Client: What is the target?

Consultant: It is a LuxR family transcriptional regulator from Alcaligenaceae, possibly just one domain of the protein. The site is a largely helical surface, with aromatic and aliphatic side chains among polar ones.

Client: The target sequence is MLEPSVNLSTNPFQQLTPRETQVMWLVSKGMPNKLCATKLGCSTRTIEVHRSRIFRKLKVRNAIELVSLLQQTLMQQASTTH

The starting nanobody is QVQLVESGGGLVQPGGSLRLSCAASGFDFFVLMDGWYRQAPGKQRELVARFINPGGTTYADSVKGRFTISGDNAKNTVYLQMNSLKPEDTAVYYCNALGLPLTGSGLVDEYWGQGTQVTVSS

The predicted pose of the binder on its target:
């Protein structure tokens, strides 16, 4: 029986908390952890914890793979919605 | 709010050159610059050049060899170098970007600039 699993298959980013989403945007722009911490008003250790959780939830190993995932998501959606 | 701002248009003689720029701002989510389109009066908007393609850049046949698209995704900026301009290139040129705002069902949003006029005439 399918739950509303459409959310999981079409938008894997819904697993992220609002704070994790904010960190993801900054990381995807190549922002260093210290600047992320300053912008979000927290410690660099907090940023490191959020990065680790983001990477685990999205099944990417690093920021480069995160950016690749985001690019692929946009390119796939553009191909179908164009 | 997301804004795409085109610049670099103007009046130029046939055979001349122009360089268009487009920068996206006003967002905190992930955005990719797509490319350039143009629309002449009474005509449909047409693709000129795409920067974001699986196999690299793409050009409309009418501009191949004369126009070059480039970009810097880290700066959310895309450029169009237009050489050997012809009267047929006269149009409003628009840049386009794709965003992943994640505020709804995760759908891609398209963003368009206001356009910059390019006029090629003597």
């Amino acid at each position: 029986m399918l739950e509303p699993s459409v959310n999981l298959s079409t938008n894997p980013f819904q697993q992220l908390t609002p704070r994790e989403t904010q960190v993801m945007w900054l990381v995807s722009k190549g922002m260093p952890n210290k600047l992320c911490a300053t912008k979000l008003g927290c410690s660099t250790r907090t940023i490191e914890v959020h990065r680790s959780r983001i990477f685990r939830k999205l099944k990417v190993r690093n920021a480069i793979e995160l950016v690749s995932l985001l690019q692929q998501t946009l390119m796939q959606q553009a191909s179908t919605t164009h | 709010q997301v804004q795409l701002v085109e610049s670099g248009g103007g009046l130029v003689q046939p055979g001349g050159s122009l360089r268009l720029s487009c920068a996206a701002s006003g967002f905190d989510f992930f955005v990719l610059m797509d490319g350039w389109y143009r629309q002449a009066p009474g005509k449909q908007r047409e693709l000129v050049a795409r920067f974001i393609n699986p196999g690299g850049t793409t050009y409309a046949d009418s501009v191949k060899g004369r126009f070059t698209i480039s970009g810097d995704n880290a700066k959310n900026t895309v450029y169009l170098q237009m050489n050997s301009l012809k009267p047929e290139d006269t149009a409003v040129y628009y840049c386009n970007a794709l965003g992943l705002p994640l505020t709804g069902s995760g759908l891609v949003d398209e963003y368009w600039g206001q356009g910059t006029q390019v006029t090629v005439s003597s």

How do they meet?

Consultant: The structures and binding effects discussed here are computed, not measured. Numbering runs sequentially along each chain, without an antibody scheme. The binder's CDR1 lies against target W25, K29 and the stretch from V67 to L74. CDR2 reaches target M75, and CDR3 spans target F13, W25 and T73 to A78. Each trial makes substitutions in the template, the best design so far.

Client: What does F29→N/I52→L/G99→R do in the first trial?

Consultant: It is expected to reduce affinity sharply. In the template, binder F29 rests on target W25, binder I52 meets target M75, and binder G99 grazes target L74. The variant cannot be placed reliably, so its contacts are unknown.

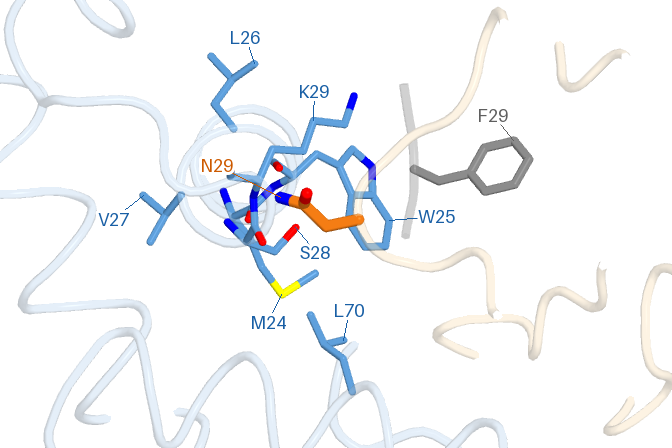
F29→N overlaid on the template pose near target W25 and K29, with the old side chain gray, the new one orange and target residues blue. Throughout, dashed lines are the polar contacts of just the one model drawn; the text counts only contacts that most of the models share.

Client: And F29→N/L102→P/S105→R/G106→R?

Consultant: The predicted effect is negative, and the pose is uncertain. Binder L102 normally lies against target F13 and W25. Proline would shorten that hydrophobic reach and constrain the loop, a plausible cause among several.

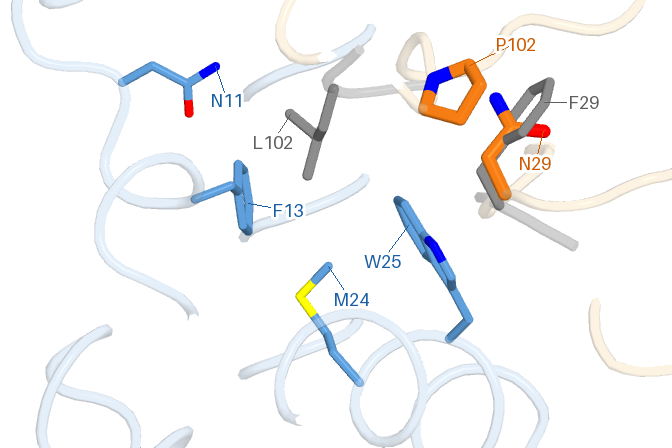
F29→N/L102→P near target N11, F13 and W25.

Client: How about I52→L/G99→R/P101→R?

Consultant: This is predicted to impair binding, with no dependable pose. Binder G99 and P101 only brush target L74 and W25, respectively, and bulky, charged arginines may fit poorly so near hydrophobic groups.

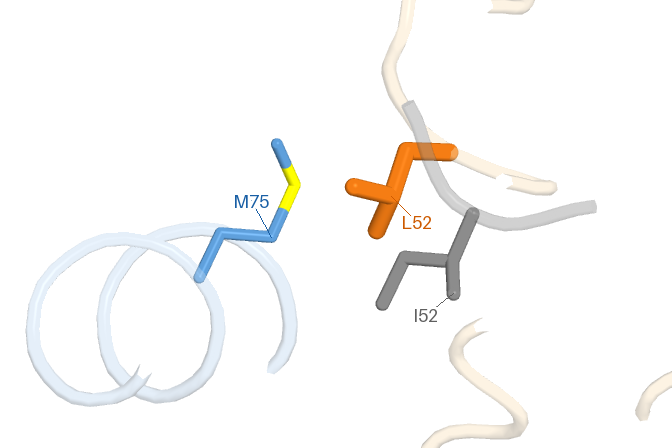
I52→L beside target M75.

Client: What follows from L32→D/G99→Y/G106→Q?

Consultant: The modelled interaction gets much weaker, and its geometry is unclear. Binder L32 contacts target Q71 and L74. Aspartate would put a charge against that leucine, while tyrosine at binder position 99 could crowd it.

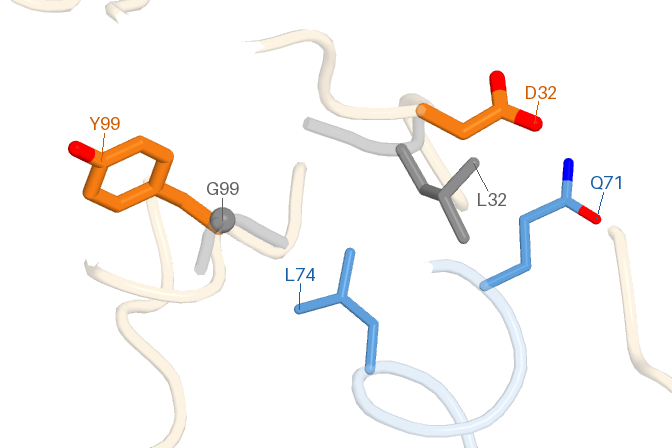
L32→D/G99→Y overlaid on the template pose near target Q71 and L74.

Client: And I52→L/P101→R/S105→R?

Consultant: Predicted binding is essentially unchanged, so the template stays. Binder position 52 loses target M75, and neither arginine finds a lasting partner. This differs from the third trial only in keeping G99 and adding R105, which suggests R99 is the liability there.

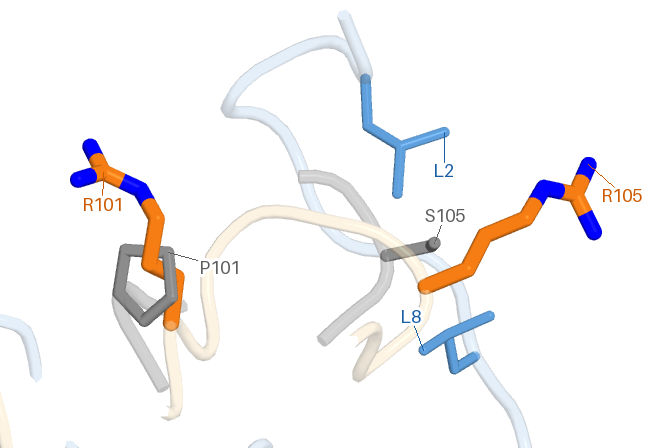
P101→R/S105→R with target L2 and L8.

Client: What about L32→D/P101→F/L102→M?

Consultant: The predicted effect is strongly negative, and no trustworthy pose emerges. Aspartate again replaces the binder leucine beside target Q71 and L74, making it a suspect, though the binder's contact with target F13 and W25 may also suffer.

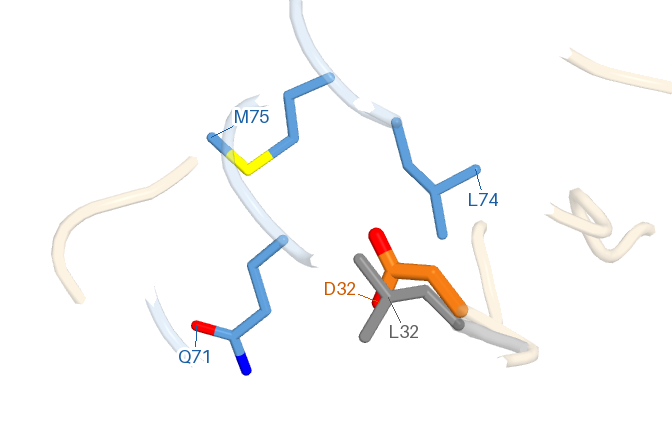
L32→D overlaid on the template pose near target Q71, L74 and M75.

Client: How does F29→L/L100→S/S105→V fare?

Consultant: It is expected to reduce affinity, with the placement in doubt. Binder L100 covers target F13, T73 and L74, and a small, polar serine would probably leave that patch exposed.

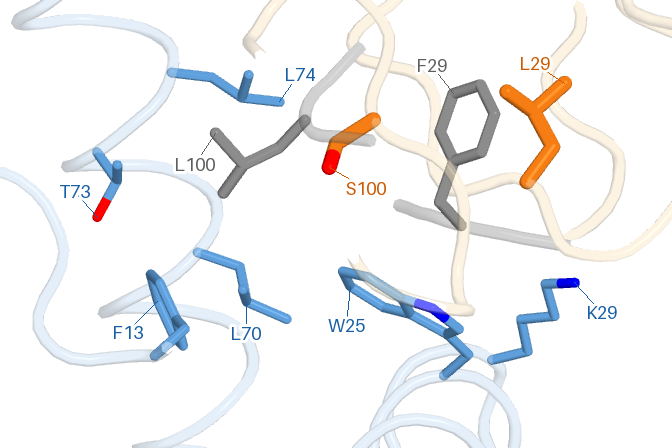
F29→L/L100→S overlaid on the template pose near target F13, W25, T73 and L74.

Client: And F29→N/F30→Y/P101→G/G106→V?

Consultant: The modelled interaction gets much stronger, and this becomes the template. Binder N29 keeps the contact with target W25 and adds a backbone hydrogen bond to target K29. Binder Y30 retains the phenylalanine's partners except target S28, while G101 has no stable contact.

In CDR3, where G106 had no regular partner, V106 sits against target N11 and Q77 and bonds to Q77 through the backbone. Binder G104 gains a backbone hydrogen bond to target N11, though binder V108 leaves target L74. The added anchoring could explain the gain, but no substitution is tested alone.

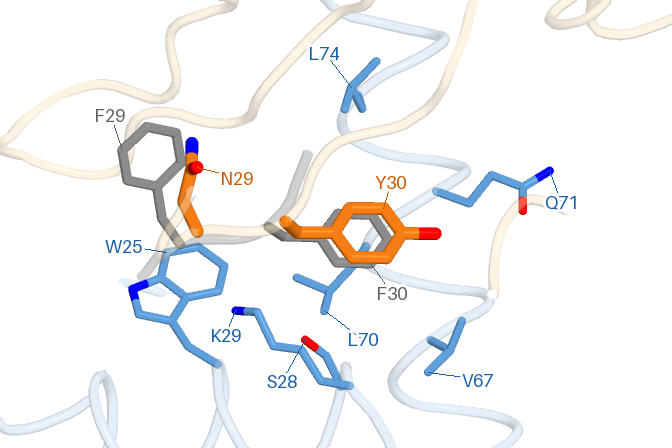
F29→N/F30→Y among target W25, K29, V67, L70, Q71 and L74.

Client: What does P54→A/S105→V/V106→T do to that template?

Consultant: It is predicted to impair binding severely. Threonine resembles valine in shape but is more polar, and binder T106 holds neither target N11 nor Q77. The bond from binder G104 to target N11 also disappears. Gains elsewhere, including a hydrogen bond from binder Y30 to target Q71, apparently cannot compensate.

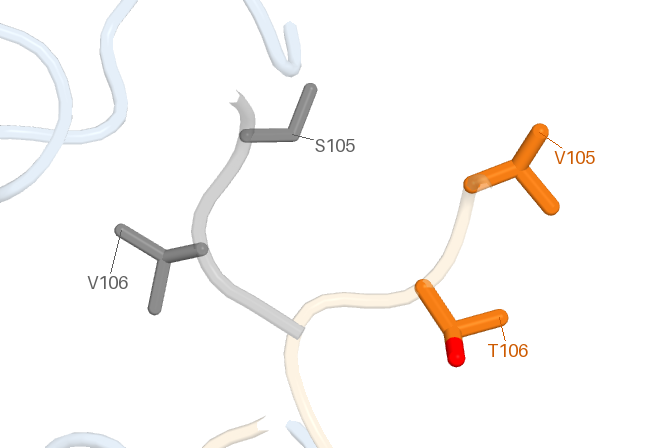
S105→V/V106→T with the old binder overlaid on the new pose and no target residue close enough to draw.

Client: And Y30→F/L32→I/V106→R?

Consultant: The predicted effect is negative. Binder F30 regains target S28, and binder position 32 trades target Q71 for L74. Binder R106 loses both of valine's partners, and G104 again lets go of target N11, suggesting that this part of CDR3 needs a compact nonpolar residue.

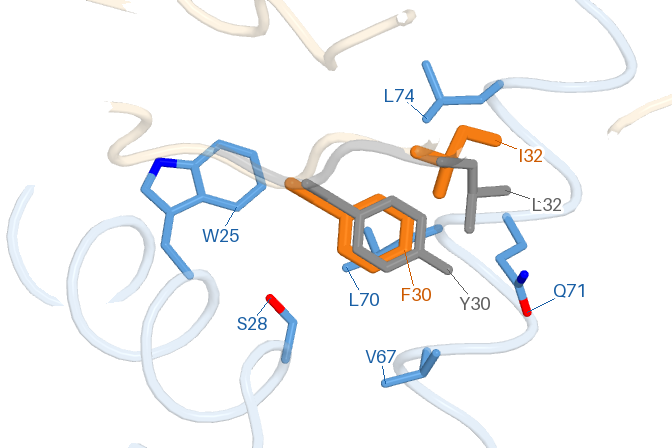
Y30→F/L32→I near target W25, S28, Q71 and L74.

Client: What about Y30→F/G101→R/S105→R?

Consultant: This is expected to enhance affinity, and it becomes the template. Binder F30 touches the same residues as the tyrosine, R101 has no consistent partner, and R105 only skims target N11, as serine did. Binder L100 even loses target T73, so the contacts do not explain the gain.

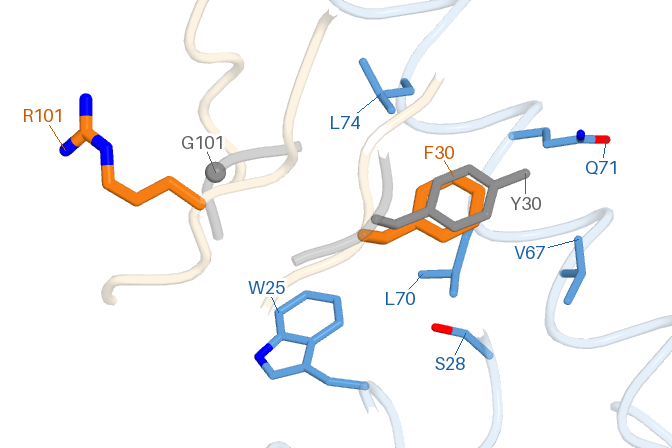
Y30→F/G101→R with target W25, V67, L70, Q71 and L74.

Client: How does D34→L/I52→L/G56→N compare?

Consultant: The modelled interaction gets weaker. Binder L52 adds target Q71 to its M75 contact, binder N56 reaches M75 too, and L34 stays off the interface. CDR1 meanwhile rearranges: despite new contacts from binder V31 and M33, binder F27 and N29 lose target K29, and binder F30 loses target W25. Those original contacts seem to be worth more.

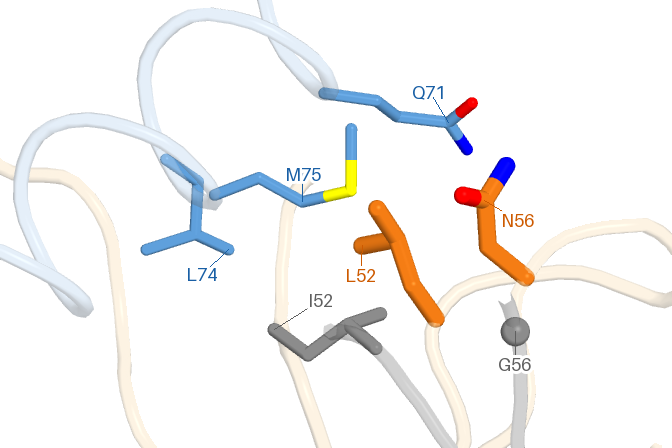
I52→L/G56→N near target Q71, L74 and M75.

Client: And L102→H/G104→D/V106→W/L107→I?

Consultant: A large reduction in affinity is expected, and the pose is unresolved. Histidine brings polarity to the contact with target F13 and W25. Aspartate and tryptophan add bulk where binder G104 and V106 meet target N11. Any of these could dislodge CDR3.

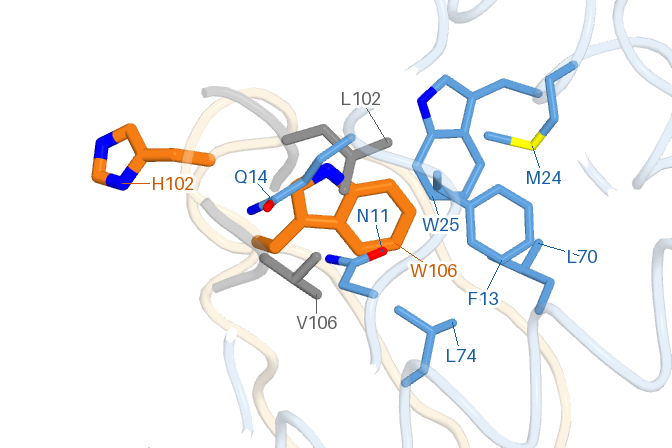
L102→H/V106→W near target N11, F13 and W25.

Client: What comes of F30→W/R50→S/L100→E/L102→A?

Consultant: The predicted effect is heavily negative, with no reliable placement. Tryptophan may overfill binder F30's niche between target W25 and L74. Glutamate brings charge toward target L70 and L74, and alanine offers little cover for target F13 and W25.

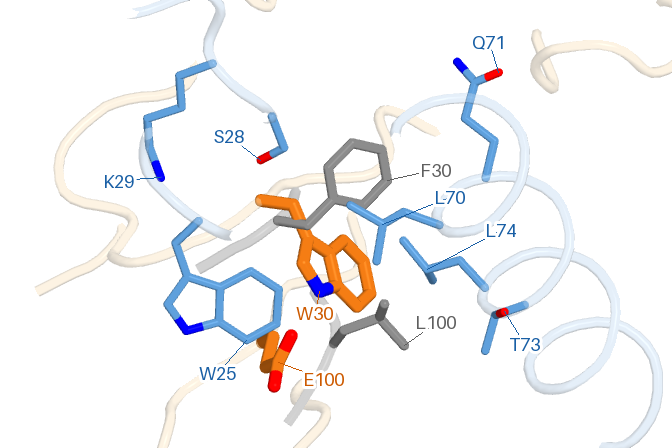
F30→W/L100→E overlaid on the template pose near target W25, L70 and L74.

Client: And R50→Y/I52→V/G99→N/V108→L?

Consultant: This is predicted to impair binding greatly, leaving the new contacts unknown. It alters the side chains facing target M75 and Q77 and again replaces binder G99. That glycine may allow a tight fit or a necessary bend beside target L74.

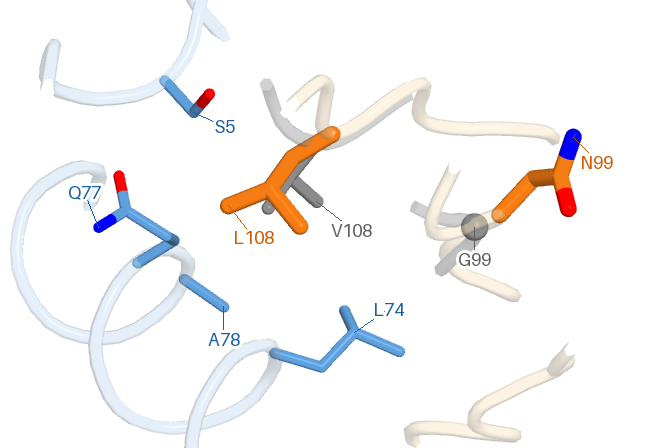
G99→N/V108→L overlaid on the template pose near target L74, Q77 and A78.

Client: How about R50→Y/L98→F/G104→Y/R105→A?

Consultant: The modelled interaction becomes far weaker, with an uncertain pose. Binder L98 leans on target L74, where a rigid ring may fit less well. Replacing binder G104 could also disturb its backbone bond to target N11.

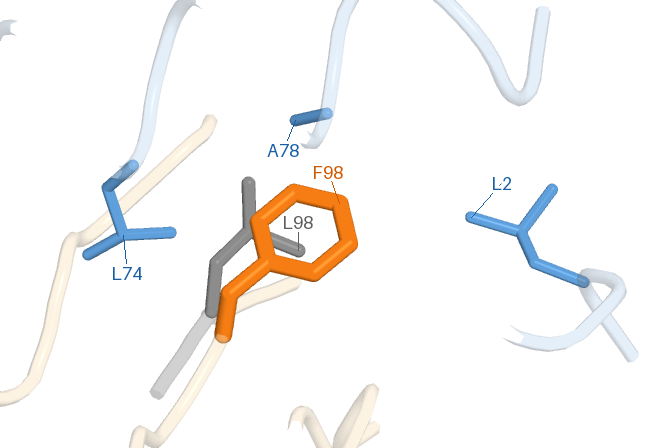
L98→F overlaid on the template pose near target L74 and A78.

Client: What does N29→S/L32→I/G56→S/V106→R do?

Consultant: It is expected to reduce affinity substantially. The binder shifts, and its S29 keeps the backbone bond to target K29 but loses target W25. Binder D28 loses its own bond to K29, and R106 again fails to hold target N11. Binder I32 adds target L74, but both ends of the interface appear to loosen.

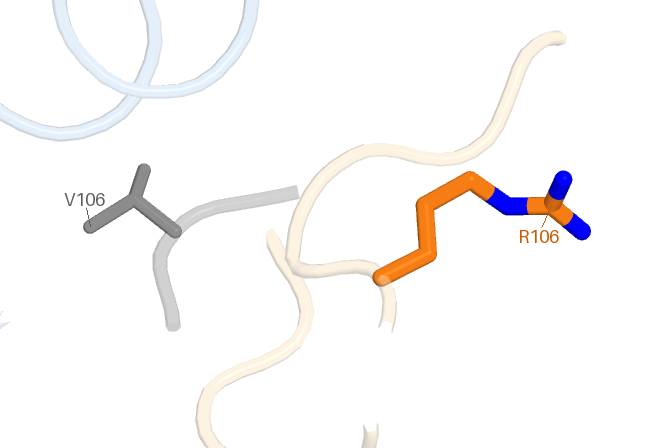
V106→R with the old binder overlaid on the new pose and no target residue close enough to draw.

Client: And D28→G/F30→Y/P54→F/L100→V?

Consultant: The predicted effect is markedly negative, and the arrangement is doubtful. Tyrosine at binder position 30 is tolerated in an earlier template, so suspicion falls elsewhere. Glycine could loosen the backbone that bonds to target K29, and valine may fall short of target L70 and L74.

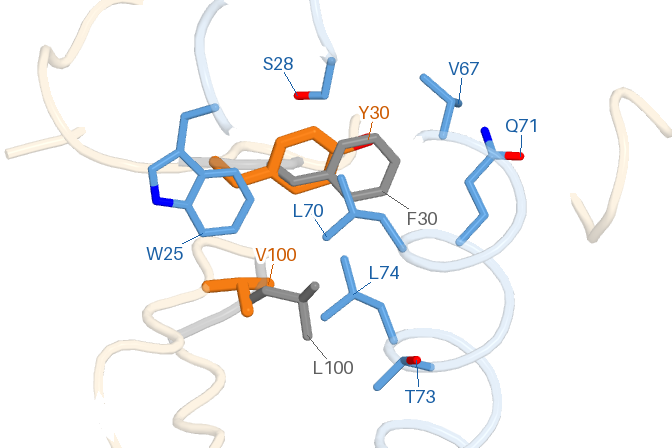
F30→Y/L100→V near target W25, L70 and L74.

Client: What about N53→K/L98→F/L100→Y/R105→I?

Consultant: This is predicted to impair binding badly, with no credible pose. Binder L98 and L100 both contact target L74, and two aromatic rings may crowd it, although the other substitutions could contribute.

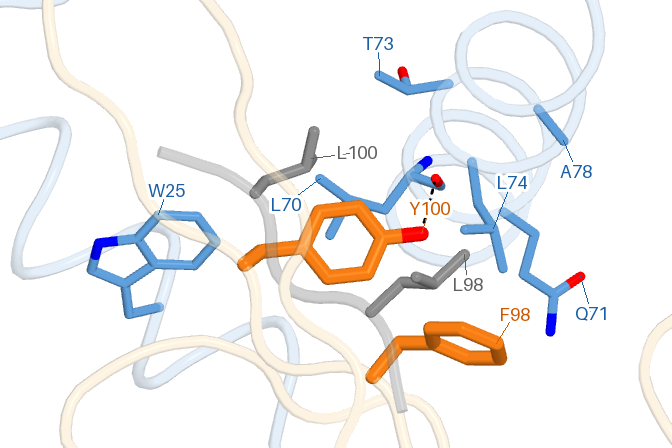
L98→F/L100→Y near target L70, L74 and A78.

Client: Which design comes out best overall?

Consultant: The template from the eleventh trial, which differs from the start by F29→N/P101→R/S105→R/G106→V. Its predicted binding is much stronger than the starting design's, with moderate confidence in the interface.

Its sequence is QVQLVESGGGLVQPGGSLRLSCAASGFDNFVLMDGWYRQAPGKQRELVARFINPGGTTYADSVKGRFTISGDNAKNTVYLQMNSLKPEDTAVYYCNALGLRLTGRVLVDEYWGQGTQVTVSS

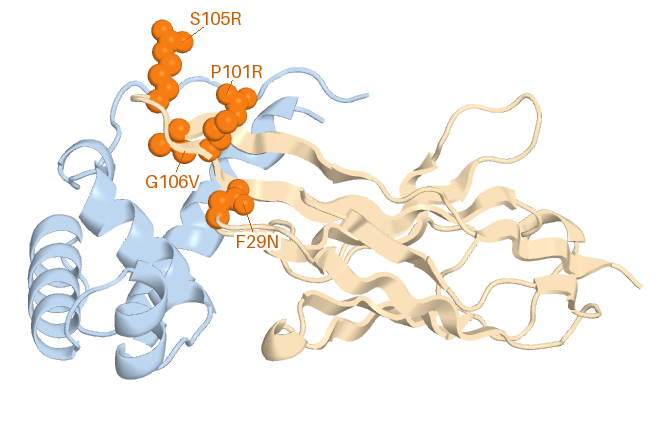
The final complex, with the target pale blue, the binder pale orange and side chains that differ from the start as orange spheres.

Client: So what does this target want from a binder?

Consultant: The predictions favor a hydrophobic center secured at its edges by backbone hydrogen bonds. At the center, binder position 30 suits phenylalanine or tyrosine against target W25, V67, L70, Q71 and L74. Leucines at binder positions 98, 100 and 102 cover target L74, L70, F13 and W25, while binder L32 and I52 meet target Q71 and M75.

At one edge, binder D28 and N29 bond to target K29, with binder F27 alongside. At the other, binder G104 and a compact, nonpolar V106 hold target N11, while binder V108 meets target Q77. Arginine is accommodated at binder positions 101 and 105, which hardly engage the target.

The predictions disfavor aspartate at binder position 32, replacing G99, exchanging the CDR3 leucines for polar, smaller or aromatic residues, and threonine, arginine or tryptophan at 106. Every trial combines substitutions, so these preferences are inferences about groups of changes, and real binding remains unknown.